# Mutating a minibinder against a YaeF/Yiix C92 family enzyme

The target is a permuted papain-like amidase of the YaeF/Yiix C92 family, from Bacillaceae.

Target sequence: MIVGDIIVVSGKSLISKIIQKVAGSKWTHVALYIGGGYIIEIDWNTKSSIVREKYSISNLECMVLRNKNALTKEQQDIIISTAVSYQRKGFRYDWLRLISLYLKSKFPNNKLIDKLDRRNKFICTELVDEILKEAGIDLFPNQGGDIFPHDYLACEQLIALNKVKWSSYKKAN

Starting binder sequence: QKSKKEKRNKKVMLKLALKTKELAKKGDPEKAQKTAELGFAIGEYGIDEYAAKFGFSEDFLKILDEVEDYPDDF

Modelled complex:
């Protein structure tokens, strides 16, 4: 993996099931590789965090995506510095947005749902999108609505790397 | 009593969503996340079915007690 690679994950938790229903896809989470064996991500129960890359050794289905155009060193440096800044700021997952989307799918005419205010700044997809935009990489320039994990897989600027190779490495069966 | 169970589940989910918003404004994000998780669990399983299959943690029971008097008619 190289700096700027995107990891898209199909999770199995309750929150993953909710995201699958809201998004209509098996893909539930996104993380950004920042080098040295580290990723930046935001999860429903954590702040924006730089952690060791953990999906390559997990049993979860994942895809690694790379920009078709090679990133410059300057773009990669901006990705790293922005990730460090976002960890220091400690942004929280926007679970109020996820709650609103889920409740709207179940109770479409309930006006209380419209009163849910956003208190957290990001969901996982938006964190990655904003870091890439700081480096001049805009994957979704015309996206009018929410960005979901499967939108990364449909992005024409990205190519999928071989997840079968990833899976073989882990299973060591 | 399927319709009664569904109405009860909806009311609890809406109360939990209100609690989540309140906790977020109050600056207690960890409890807000647990409250949201409980709401999702009830939405997916139903309150009685979740309790029968998994039980409620002490944290979840406390949250359910705290929202009992919340408005549920919107």

All structures and effects on binding described here are computed predictions of the interface, not measurements.

## Variant 1: E44D

E44, in the binder's second helix, contacts target L14 and I18, forms a salt bridge with target K21 and hydrogen bonds to target Y102. Shortening it to aspartate is predicted to impair binding, so the starting design stays. D44 keeps target L14 and a backbone hydrogen bond to Y102, but pairs with target K17 instead of K21. With the charge unchanged, lost reach to target I18 and Y102 is the likely cause.

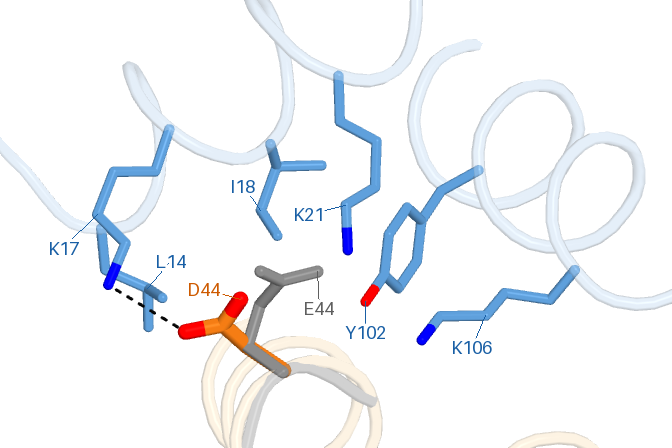
E44D beside target L14, K17, I18, K21, Y102 and K106, with the old side chain gray, the new one orange and target residues blue. In every panel, a dashed line is a polar contact in that particular model; the text follows the consensus of the predictions, so the two can differ.

## Variant 2: K2M and P29L

Binder K2 lies in a loop with no stable contact, while P29, in the second helix, touches target R92. The variant ranks higher, and both mutations are carried forward. M2 reaches target F107, and L29 touches target W95 as well as R92. Covering these aromatic rings may help, but neither mutation can be credited alone.

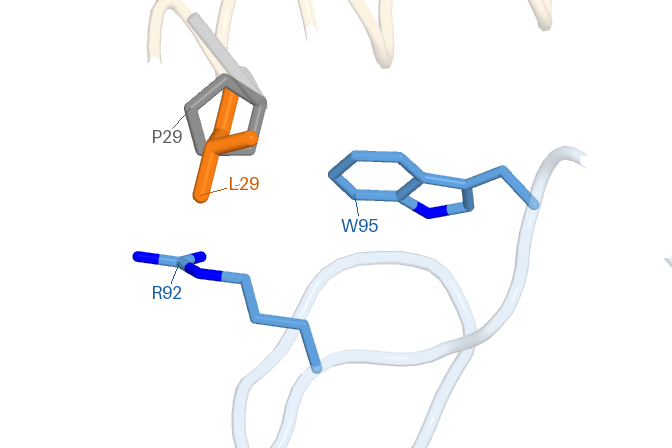
P29L with target R92 and W95.

## Variant 3: A17F

In the best design so far, A17 of the first helix rests against target L116. Phenylalanine here is predicted to be neutral and is not kept. F17 meets target I99, Y102 and L103, while binder M2, M13 and K21 lose contact with target F107, Y102 and L96, respectively. The gains and losses may cancel.

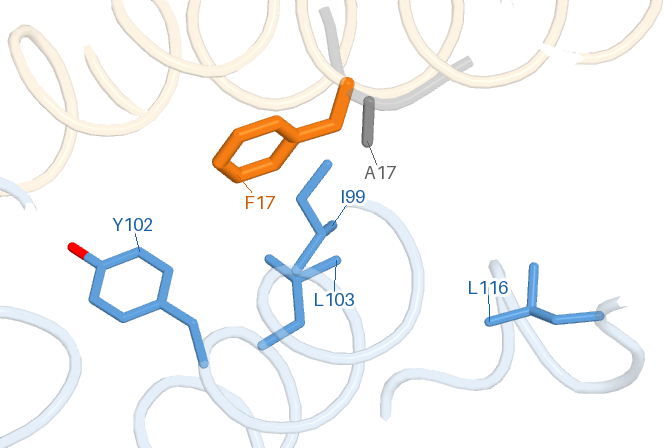
A17F among target I99, Y102, L103 and L116.

## Variant 4: F40M and G43L

Both mutations fall in the binder's second helix. F40 nestles among target I15, I18, W44, L98, I99 and Y102, and the G43 backbone hydrogen bonds to target Y102 and K106. Predicted binding is greatly reduced, and the pair is discarded. No reliable model of the complex emerges. Removing a well-surrounded ring or crowding a close backbone approach could each be responsible.

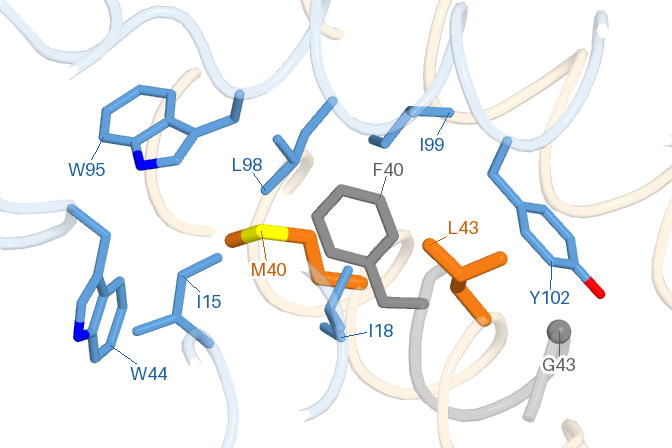
F40M and G43L with target I15, I18, W44, W95, L98, I99 and Y102.

## Variant 5: L14I and A17L

In the first helix, binder L14 grazes target L103, N110 and I113, and binder A17 touches target L116. This variant ranks far lower than the best design so far and is dropped. I14 has no stable contact, L17 meets target I99 and L103, and binder M2 leaves target F107. A β-branched isoleucine may suit the helix less well, or L17 may fit awkwardly; the effects cannot be separated.

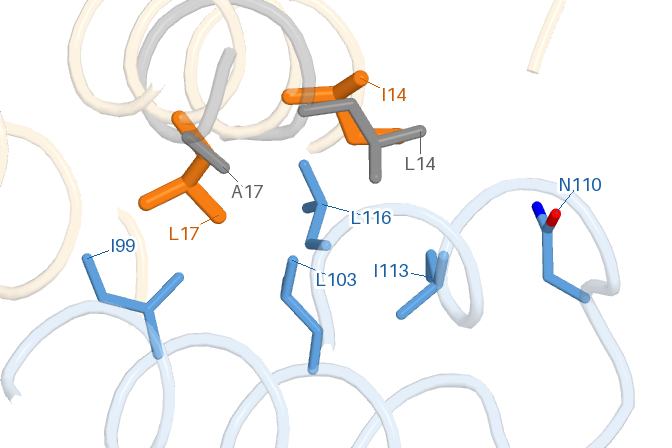
L14I and A17L near target I99, L103, N110, I113 and L116.

## Variant 6: G43F

Binder G43, whose backbone bonds to target Y102 and K106, now changes alone. The result is expected to be a much weaker binder, so glycine stays. As in variant 4, the binder cannot be placed with confidence. Both results suggest that the helix passes too close to the target here to admit a bulky side chain.

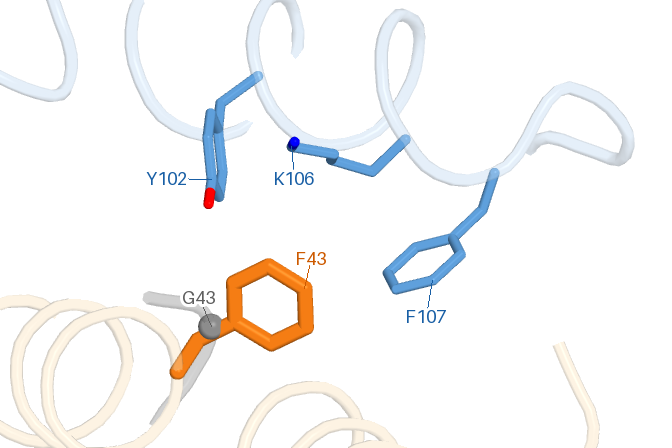
G43F beside target Y102, K106 and F107.

## Variant 7: E44D

This mutation returns in the design carrying M2 and L29, where binder E44 still engages target L14, I18, K21 and Y102. It is predicted to be strongly deleterious and is again rejected. This time there is no dependable bound structure to inspect, but the agreement with variant 1 suggests that glutamate's length matters.

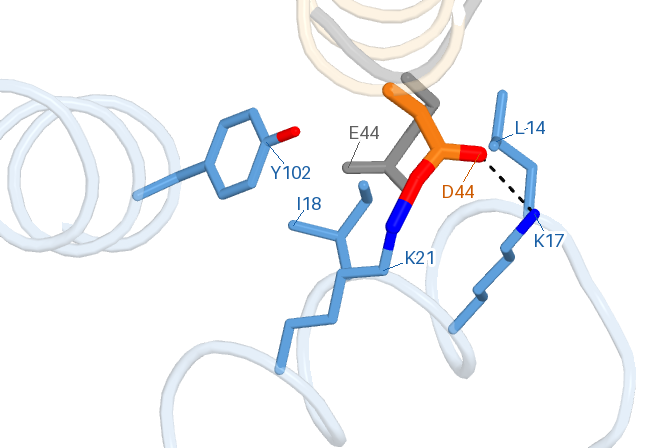
E44D with target L14, K17, I18, K21 and Y102.

## Variant 8: K10L

K10, in the binder's first helix, lies against target F107 and N110. With leucine the design ranks lower, so lysine is retained. L10 touches only F107, which binder M13 no longer reaches, although binder Q33 gains a hydrogen bond to target N45. Lysine may fit better because its flexible chain can lie along a ring while ending near a polar neighbor.

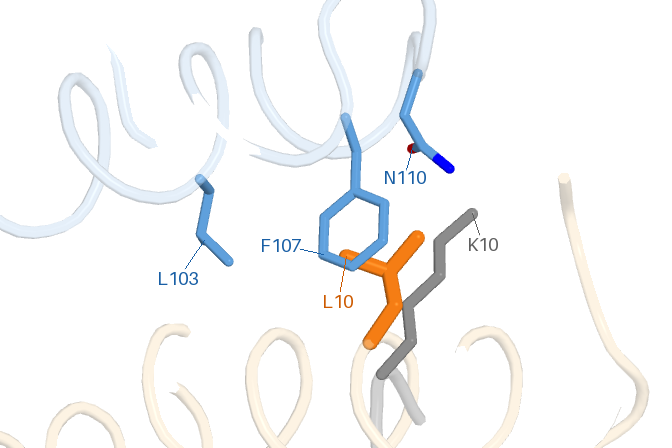
K10L near target L103, F107 and N110.

## Variant 9: G39F

G39, in the binder's second helix, makes no lasting contact with the target. Phenylalanine is predicted to improve binding and joins the best design so far. Its ring lies against target I99, Y102 and L103, and binder T20 gains target L96. Binder M13 loses target L103, and binder E44 loses its backbone bond to Y102. Filling a hydrophobic gap probably outweighs these losses: unlike G43, this glycine appears to have room beside it.

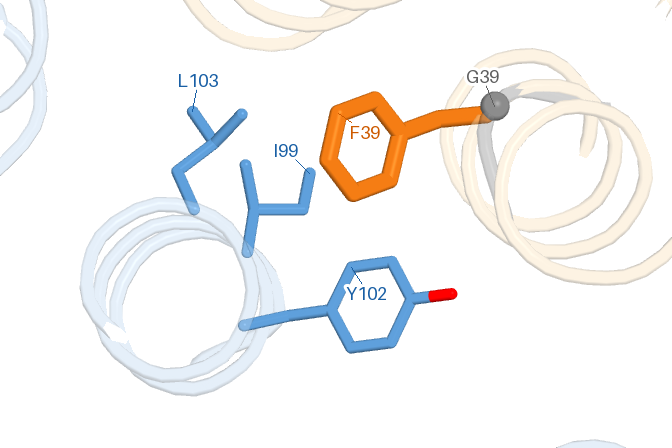
G39F with target I99, Y102 and L103.

## Variant 10: E37Y

Binder E37, also in the second helix, touches target W44. Predicted binding is improved by tyrosine, which is carried forward. Y37 keeps W44 and extends to target L14 and I15. An aromatic ring likely suits these nonpolar neighbors better than a carboxylate, which is costly to remove from water.

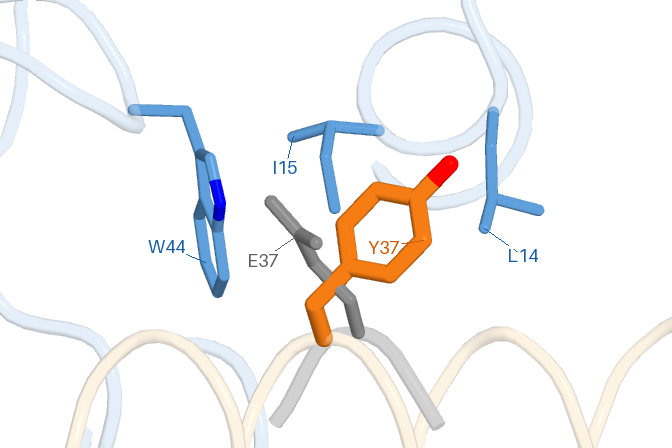
E37Y with target L14, I15 and W44.

## Variant 11: Y45D

Y45, in the binder's second helix, only brushes target L14 and K17. The aspartate variant ranks far lower and is set aside. D45 has no stable target contact, and the binder's terminal F74 loses target L112. These small changes do not readily explain so large a drop.

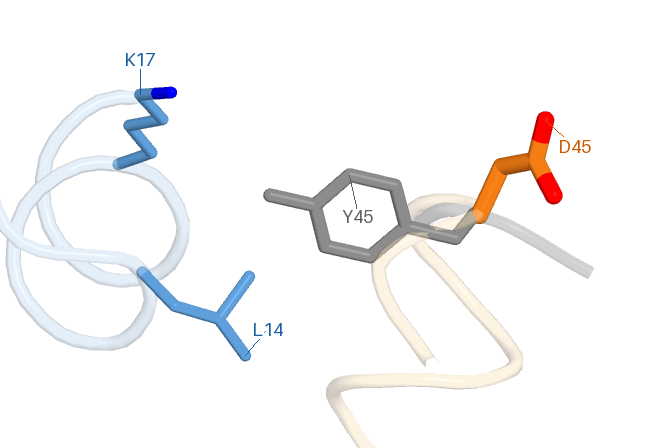
Y45D near target L14 and K17.

## Variant 12: A36L

Binder A36 sits in the second helix against target W44 and W95. Leucine is predicted to impair binding severely, so alanine remains. L36 trades W44 for target I99, and binder T20, Y37 and F40 lose target L96, I15 and W44, respectively. Although F40 gains target L14 and binder E44 regains its backbone bond to target Y102, the larger side chain probably disturbs an already snug fit.

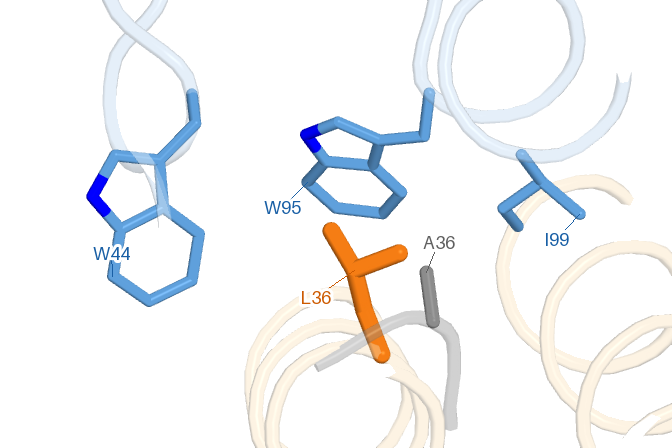
A36L among target W44, W95 and I99.

## Variant 13: A24D

A24, in the binder's first helix, makes glancing contact with target L96. Predicted binding is essentially unchanged with aspartate, which is not adopted. D24 contacts L96 and forms a salt bridge with target K121, but binder L14, A32 and A36 lose target N110, W95 and W44, respectively. The new charge pair may merely offset the lost packing.

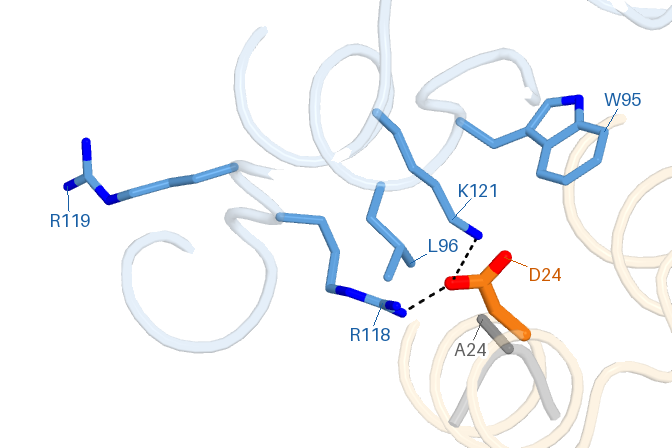
A24D with target W95, L96, R118, R119 and K121.

## Variant 14: K10W

In the best design so far, binder K10 touches target F107. Tryptophan is expected to give a far weaker binder and is rejected. W10 contacts target L103 and F107, but binder M13 loses F107, binder L14 loses target N110, and binder G43 loses its bond to target K106. Both replacements of K10 separate M13 from F107, suggesting that lysine better accommodates this neighboring contact.

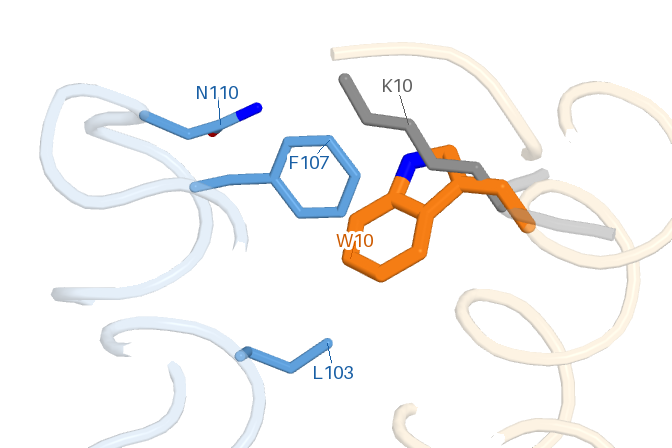
K10W near target L103, F107 and N110.

## Variant 15: K25G

K25, in the binder's first helix, has no persistent target contact. Glycine is predicted to be neutral, and lysine stays. G25 makes no stable contact either, so this side chain probably contributes little to the interface.

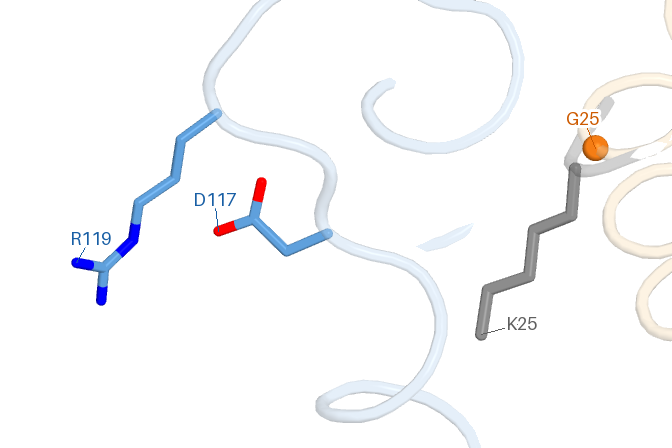
K25G with target D117 and R119.

## The final design

The best design overall is variant 10, which carries K2M, P29L, E37Y and G39F. It ranks far higher than the start, and its interface is predicted with confidence.

Final binder sequence: QMSKKEKRNKKVMLKLALKTKELAKKGDLEKAQKTAYLFFAIGEYGIDEYAAKFGFSEDFLKILDEVEDYPDDF

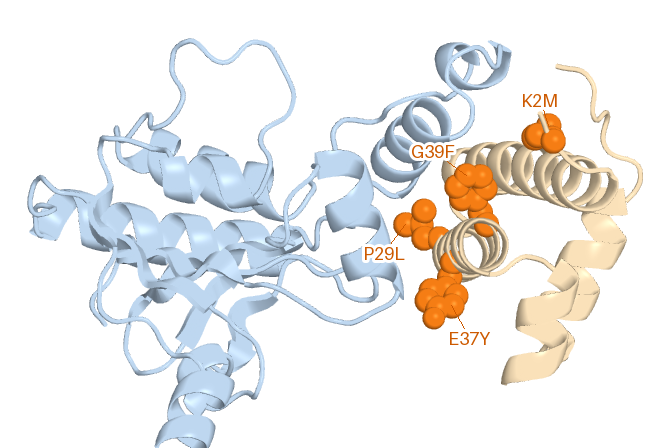
The final complex, with the target pale blue, the binder pale orange and side chains that differ from the start as orange spheres.

## What this target wants from a binder

The predictions favor a second helix that covers the target's hydrophobic surface with aromatic side chains. Binder Y37 meets target L14, I15 and W44; F39 meets target I99, Y102 and L103; and F40 spans both groups. Binder L29 adds contact with target W95, although its predicted benefit is seen only together with M2.

Along the same helix, the predictions favor small residues where the fit seems tight, at A36 and G43, and the full reach of E44 toward target K21 and Y102. In the first helix, they favor K10 beside M13 at target F107, while binder T20 and K21 cover target L96.

They disfavor bulk at binder positions 36 and 43, aspartate at 44 or 45, leucine or tryptophan at 10, and L14I combined with A17L. Added contacts alone, as with A17F or A24D, need not improve predicted binding: larger nonpolar side chains appear to help only where there is room for them.